A site that mixes greasy and polar side chains asks a binder to cover nonpolar surface without stranding charges or hydrogen-bonding groups away from water. The DUF2188 domain-containing protein from an unclassified Dyella poses this problem across a helix, neighbouring strands and a loop. All structures and binding outcomes here are computational predictions, and none has been measured by experiment.

The target, possibly one domain of the full protein: MLIIDIPFAPDRGAHWTIAIGRERRRSFASRQDAIQFAADEAERIQRIENRSVVINIEGADGLWRPFRTSLESIT

The starting binder, a nanobody: QVQLQESGGGLVQAGGSLRLSCAASGGDFGPAQMAWFRQAPGKAREFAAGINTIEGITDYEDSVKGRFTISRDNAKNTMYLQMNSLKPEDTAVYYCAARTRLGIRIVRGPSDYDYWGKGTQVTVSS

Predicted starting complex, target first:
Amino acid sequence: MLIIDIPFAPDRGAHWTIAIGRERRRSFASRQDAIQFAADEAERIQRIENRSVVINIEGADGLWRPFRTSLESIT
Amino acid sequence: QVQLQESGGGLVQAGGSLRLSCAASGGDFGPAQMAWFRQAPGKAREFAAGINTIEGITDYEDSVKGRFTISRDNAKNTMYLQMNSLKPEDTAVYYCAARTRLGIRIVRGPSDYDYWGKGTQVTVSS
């Protein structure tokens, strides 16, 4: 199972940087773009690599909530 | 896995207000989007309002815009529909629906939603 974490606040450069596995990182100028990219990439990984992906998103309340991208990958 | 339960339906006079609630339970993962659909007798189920649970983005069908307000209490895992200035044409069974697939844009098709409540009747008398 692969985990992608998306924080609520940007880094010091006003960007949202996400890590996909140990070796891939991507930065975005908006949180919405980071979330959308993570969702699209999770679907690709699931389709191509048959790996489950969970996307954890930090809310404005500071709580991290998990999301899935496909019913097949989660069940 | 996700179970949805609507409440708050009933009979109301035209011009009146109702507030619908949808409590979500079960499942290891939260829904990314929730919506209210409605189905009048003899008609297709149609999108009324939707909300993105992540950033609170909302979307409304034109016929309810300005009269209905969708909201969500993330702590209670409950979605609400405040329905004001009700008209007889708002009479329908209202369904709560949830989509777990992550995405920012609110989707409006019934086939885009994975989990459904049993519905609650709203009847607006003239």

Numbering is sequential along each chain and follows no antibody scheme. Edits always refer to the binder, whose CDR1, CDR2 and CDR3 loops all reach the target.

## Step 1: positions 32, 102, 103 and 104

Relative to the starting design, a variant with A32→V, L102→I, G103→A and I104→Y is predicted to bind worse. Originally, CDR3's L102 nestles among target I35, A39, I55, I57 and F67, with I104 beside it on the helix. The variant cannot be placed reliably, so its contacts are unknown. The starting design remains the running best.

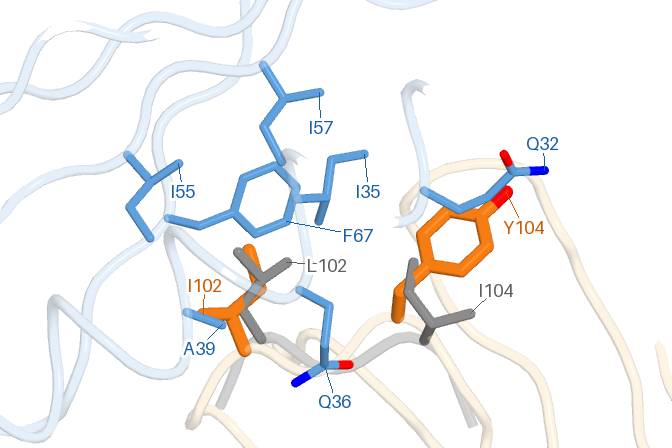
L102→I and I104→Y near target Q32, I35 and F67, with old side chains gray, new ones orange and target residues blue. Each close-up shows one of several predicted models, with close polar atoms joined by dashes; the text goes by what most predictions agree on, which may be fewer bonds.

## Step 2: positions 29, 32 and 101

If the binder is given F29→I, A32→Y and R101→A, it is expected to bind far worse. CDR1 loses the ring lying against target V54, P66, F67 and R68, and gains bulk where a methyl meets F67. CDR3 gives up its salt bridge to target E43. Any of these could matter, and no dependable pose emerges.

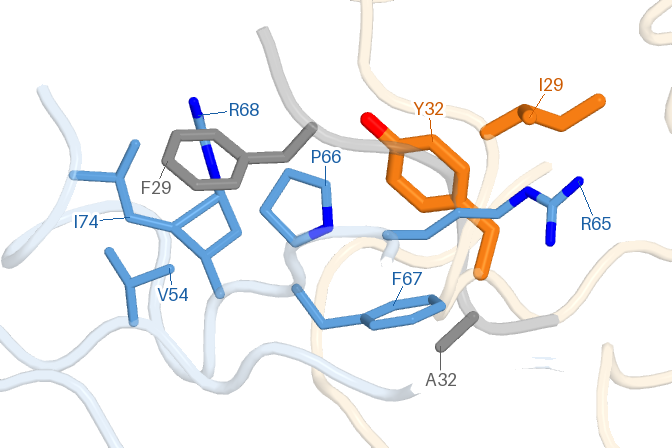
F29→I and A32→Y, laid onto the earlier pose, near target V54, P66 and F67.

## Step 3: positions 30, 32, 101 and 104

Should the binder carry G30→N, A32→F, R101→W and I104→L, its predicted affinity falls steeply. The binding mode is unresolved. Every enlargement of A32 so far accompanies a loss, which suggests little room beside target F67, though other edits could be responsible.

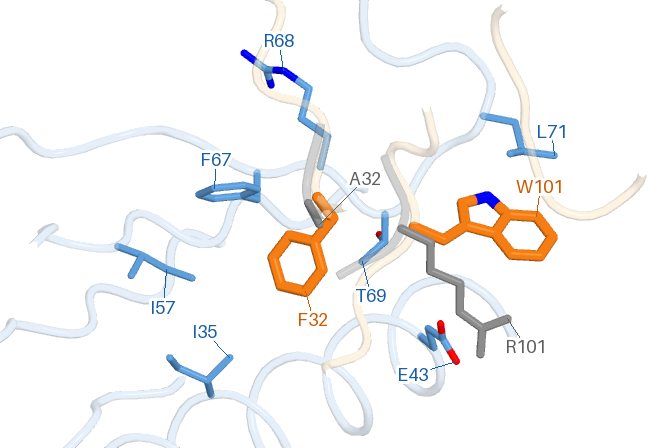
R101→W and A32→F near target E43, F67 and T69.

## Step 4: positions 55 and 100

Where E55→L and T100→S are made, predicted affinity climbs. In CDR2, E55 forms a salt bridge with target R31 and a hydrogen bond to Q32. Leucine gives up both and lies against Q32 and I35, while binder I104 gains contact with Q36. CDR3's S100 only grazes target R68 and L71. Covering nonpolar helix surface may be worth more than an ion pair that competes with water, although the edits are not tested separately. Both enter the running best.

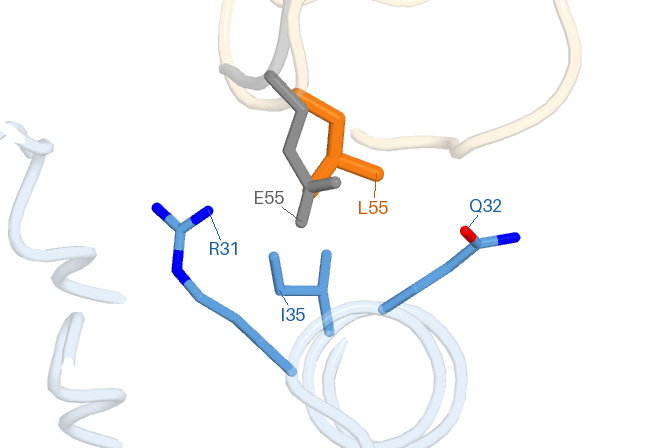
E55→L beside target R31, Q32 and I35.

## Step 5: positions 54, 102 and 104

Relative to the running best, a binder with I54→Q, L102→V and I104→E is predicted to bind far worse. CDR2's I54 rests on target I57 and F67, and I104 covers the helix around I35, so polar groups replace hydrocarbon at both spots. Valine also shortens L102, whose backbone now hydrogen-bonds to target R68. Lost hydrophobic contact is a plausible cause, but the variant's placement is uncertain.

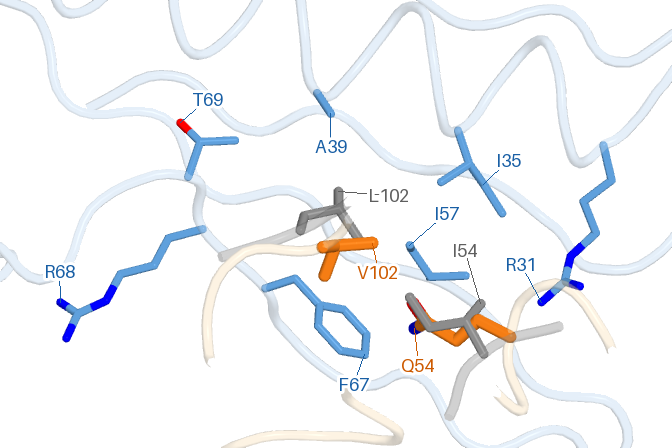
L102→V and I54→Q, laid onto the earlier pose, near target I35, I57 and F67.

## Step 6: positions 29, 53, 102 and 104

Given F29→W, T53→K, L102→T and I104→K, the binder is expected to bind much more weakly. Threonine is shorter and more polar than the leucine it replaces, tryptophan needs more room than F29, and the lysines put charge near target F67 and I35. With no trustworthy pose, these remain possible explanations only.

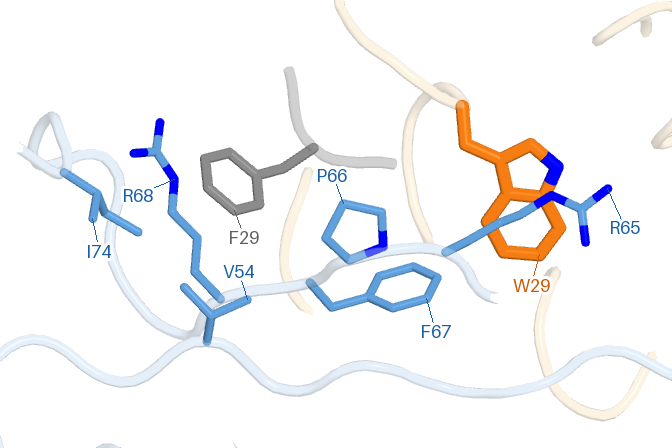
F29→W, laid onto the earlier pose, near target V54, P66, F67 and R68.

## Step 7: positions 29, 101 and 114

Should the binder carry F29→Y, R101→W and D114→T, its affinity is expected to fall. Y29 keeps the ring's contacts except target I74. W101 touches target A39, E43 and T69 but cannot form the salt bridge, and CDR3's T114 leaves target L71 and merely brushes S73. Binder L102 also loses its backbone hydrogen bond to R68, so a disturbed CDR3 may account for the decline.

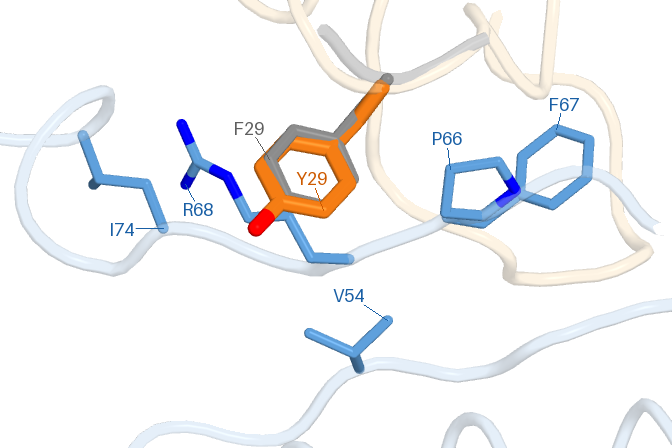
F29→Y among target V54, P66, F67, R68 and I74.

## Step 8: positions 29, 32, 104 and 106

Where F29→Y, A32→S, I104→L and I106→V are made, modelled affinity climbs. Y29 sits as in step 7, and the small S32 still meets target F67. L104 keeps target I35 and Q36 but leaves Q32, while position 106 has no lasting contact before or after. Binder R101 loses its salt bridge to E43, so that pair appears dispensable. The contacts do not explain the gain. All four edits enter the running best, including two already seen in losing combinations.

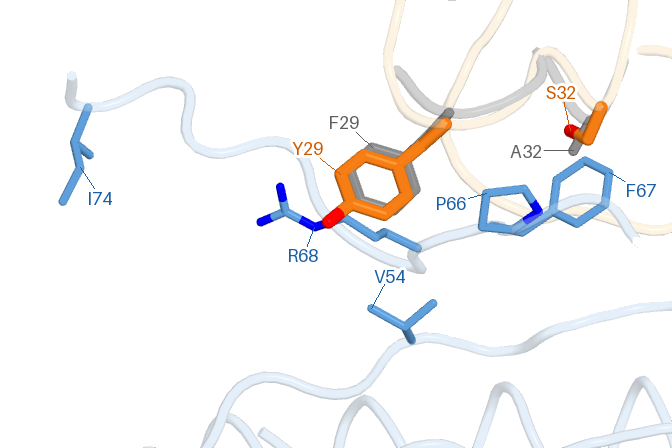
F29→Y and A32→S near target V54, P66, F67 and R68.

## Step 9: positions 29, 31, 100 and 101

Compared with the new running best, a variant with Y29→W, P31→L, S100→D and R101→M is predicted to bind far worse. R101, now lying along target T69 and S70, loses its charge, while position 100 acquires one near R68 and L71. P31 only skims target F67. The complex is too uncertain to read, though tryptophan at 29 again accompanies a large loss.

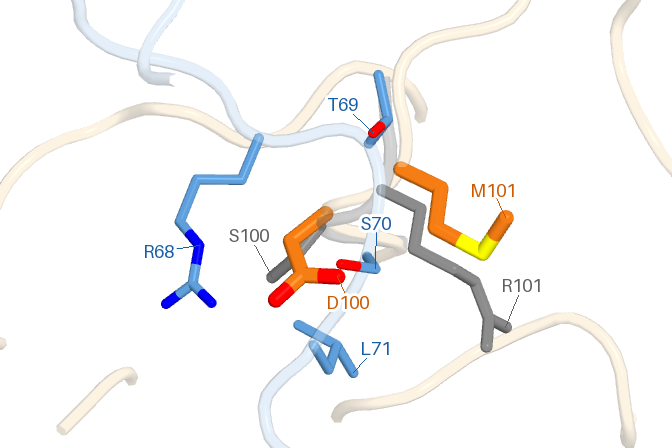
R101→M and S100→D, laid onto the earlier pose, near target R68, T69, S70 and L71.

## Step 10: positions 54, 55, 101 and 104

If the binder is given I54→W, L55→W, R101→N and L104→R, it is expected to bind far worse. Large rings replace the aliphatic side chains facing target I57, F67 and Q32, and a charge replaces the leucine on I35 and Q36. Crowding and the cost of burying charge are both plausible, but no reliable arrangement confirms either.

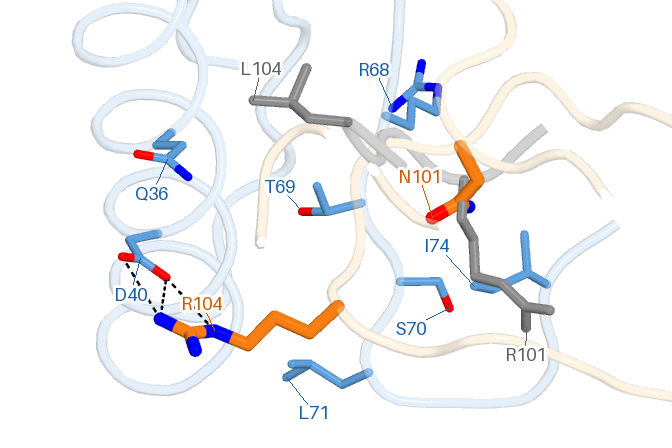
R101→N and L104→R near target Q36, D40, T69 and S70.

## Step 11: positions 29, 54 and 102

Should the binder carry Y29→Q, I54→V and L102→R, its computed affinity drops sharply. All three original residues touch target F67. The edits remove a ring, trim a hydrophobic side chain and put a charge at the greasy centre of the site, which may be why the model settles on no clear pose.

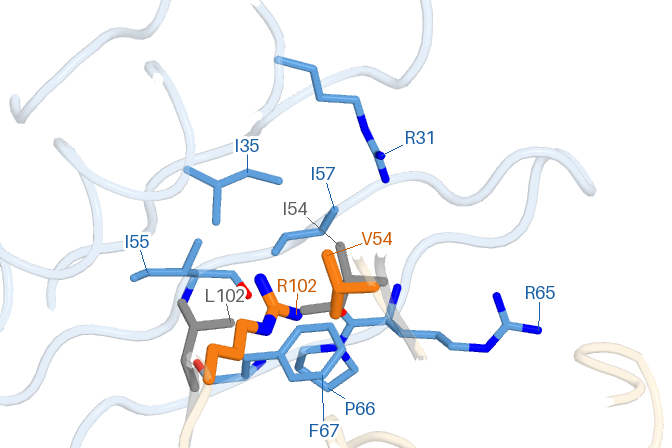
L102→R and I54→V, laid onto the earlier pose, near target I35, I55, I57 and F67.

## Step 12: positions 30, 55, 102 and 114

Where G30→N, L55→P, L102→I and D114→I are made, predicted affinity slips a long way. CDR1's G30 now makes a backbone hydrogen bond to target P66, and proline at 55 could distort CDR2. Isoleucine at 102 keeps leucine's size but branches nearer the backbone, so shape may matter there as well as greasiness. The new contacts cannot be determined.

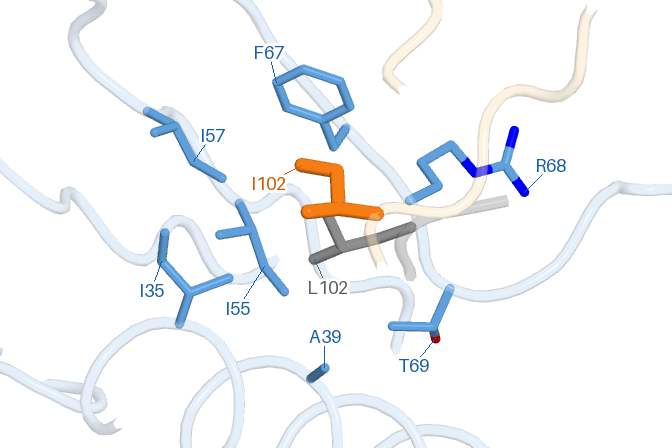
L102→I, laid onto the earlier pose, among target I35, A39, I55 and F67.

## Step 13: positions 55, 101 and 104

Relative to the running best, a binder with L55→F, R101→G and L104→G is predicted to bind far worse. The glycines remove side chains that meet target T69, S70, I35 and Q36, and probably loosen CDR3. Phenylalanine adds bulk at target Q32. The pose is doubtful, and the effects cannot be separated.

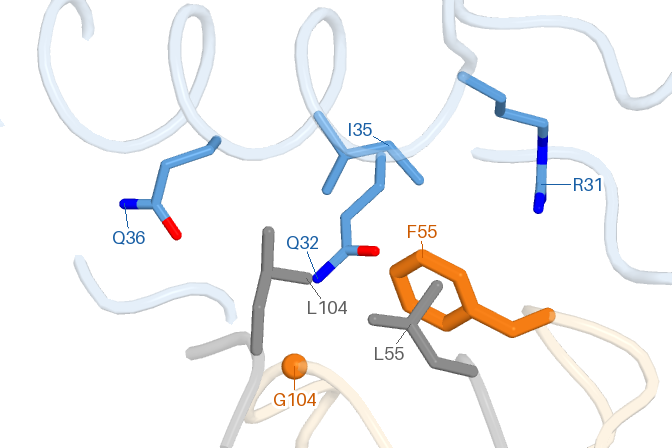
L55→F and L104→G near target Q32, I35 and Q36.

## Step 14: positions 30, 54 and 100

Given G30→L, I54→T and S100→V, the binder is expected to bind much more weakly. Yet L30 keeps the backbone bond to target P66 and adds contact with R65 and F67. T54 still touches target I57 and F67, V100 presses on R68 and L71, and binder L55 reaches I35. These contacts do not explain the loss. Strain from replacing glycine, or a hydroxyl on nonpolar surface, could outweigh them.

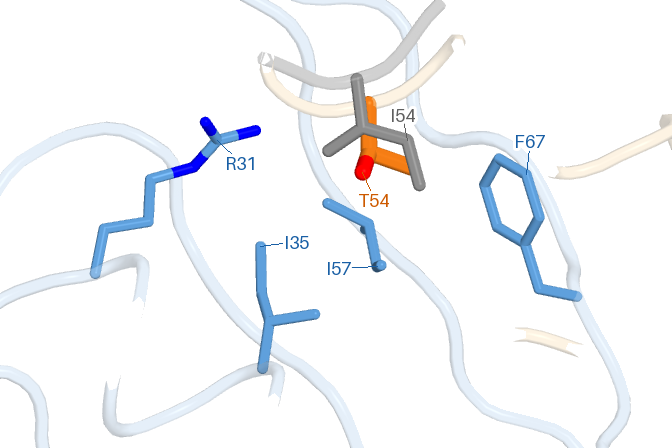
I54→T near target I35, I57 and F67.

## Step 15: positions 30, 102 and 114

Should the binder carry G30→M, L102→D and D114→Y, its expected affinity falls steeply. Aspartate at 102 would bring a carboxylate among target I35, A39, I55 and F67, which offer no countercharge. That is a likely cost, though the glycine facing P66 and the aspartate on L71 also change, and no credible pose is found.

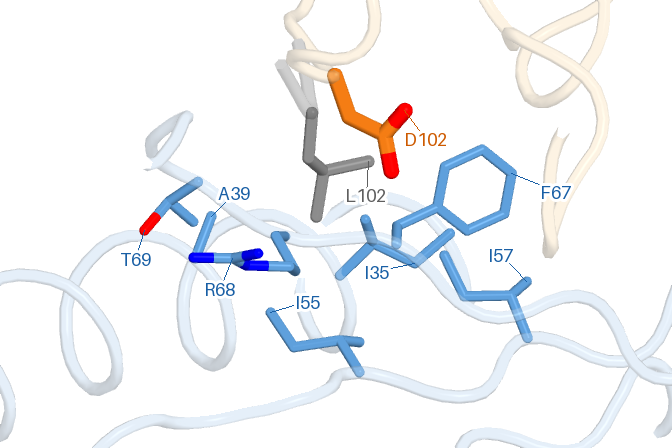
L102→D, laid onto the earlier pose, among target I35, A39, I55 and F67.

## Step 16: positions 29 and 101

Where Y29→L and R101→L are made, modelled affinity slips severely. Neither leucine holds a consistent contact, whereas Y29 covers target V54, P66, F67 and R68, and R101 lies along T69 and S70. Binder D114 also loses target L71. Hydrophobicity alone seems unable to replace a flat ring and a long side chain.

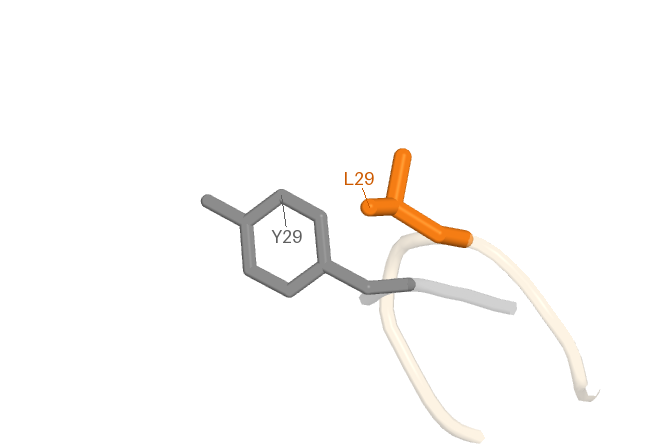
Y29→L, with the old binder laid onto the new pose and no target residue close enough to draw.

## Step 17: positions 31, 57 and 100

Relative to the running best, a variant with P31→I, I57→R and S100→A is predicted to bind better. Binder I57 in CDR2 has no stable contact, but arginine reaches target Q32 and hydrogen-bonds to it. I31 and A100 stay as marginal as their predecessors, skimming target F67 and R68/L71 respectively. The new bond is the visible candidate, though altered loop shape may contribute. All three edits are kept.

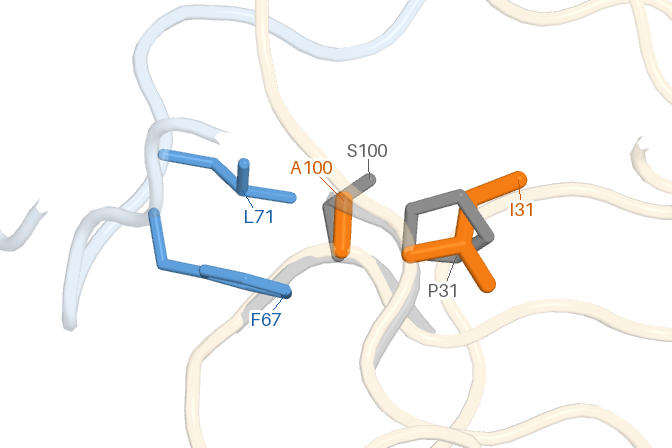
S100→A and P31→I near target F67 and L71.

## What the target asks of a binder

The best design overall combines steps 4, 8 and 17. It is predicted to bind far better than the start, with moderate confidence in its interface.

Its sequence: QVQLQESGGGLVQAGGSLRLSCAASGGDYGISQMAWFRQAPGKAREFAAGINTILGRTDYEDSVKGRFTISRDNAKNTMYLQMNSLKPEDTAVYYCAARARLGLRVVRGPSDYDYWGKGTQVTVSS

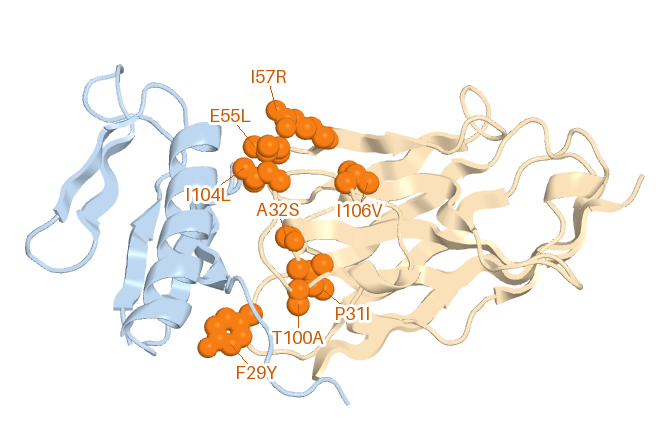
The final complex, with the target pale blue, the binder pale orange and side chains that differ from the start as orange spheres.

Because edits always come in groups, each preference is an inference. The predictions favor a hydrophobic centre, with binder L102 among target I35, A39, I55, I57 and F67 and its backbone bonded to R68. Every replacement there, even isoleucine, belongs to a losing variant. Around it they favor isoleucine at binder 54 against target F67, leucine at 55 against Q32, and leucine or isoleucine at 104 on the helix.

In CDR1 they favor tyrosine or phenylalanine at 29, glycine at 30 with its backbone bonded to target P66, and serine or alanine at 32. At the edges they favor arginine at binder 57 reaching target Q32, a small uncharged residue at 100, arginine at 101 along target T69 to L71, and aspartate at 114 beside L71. Neither starting salt bridge appears necessary.

The predictions disfavor charge at binder 102 or 104, polar residues at 54, tryptophan or nonaromatic residues at 29, large rings at 32, 54 or 55, and any added side chain at 30.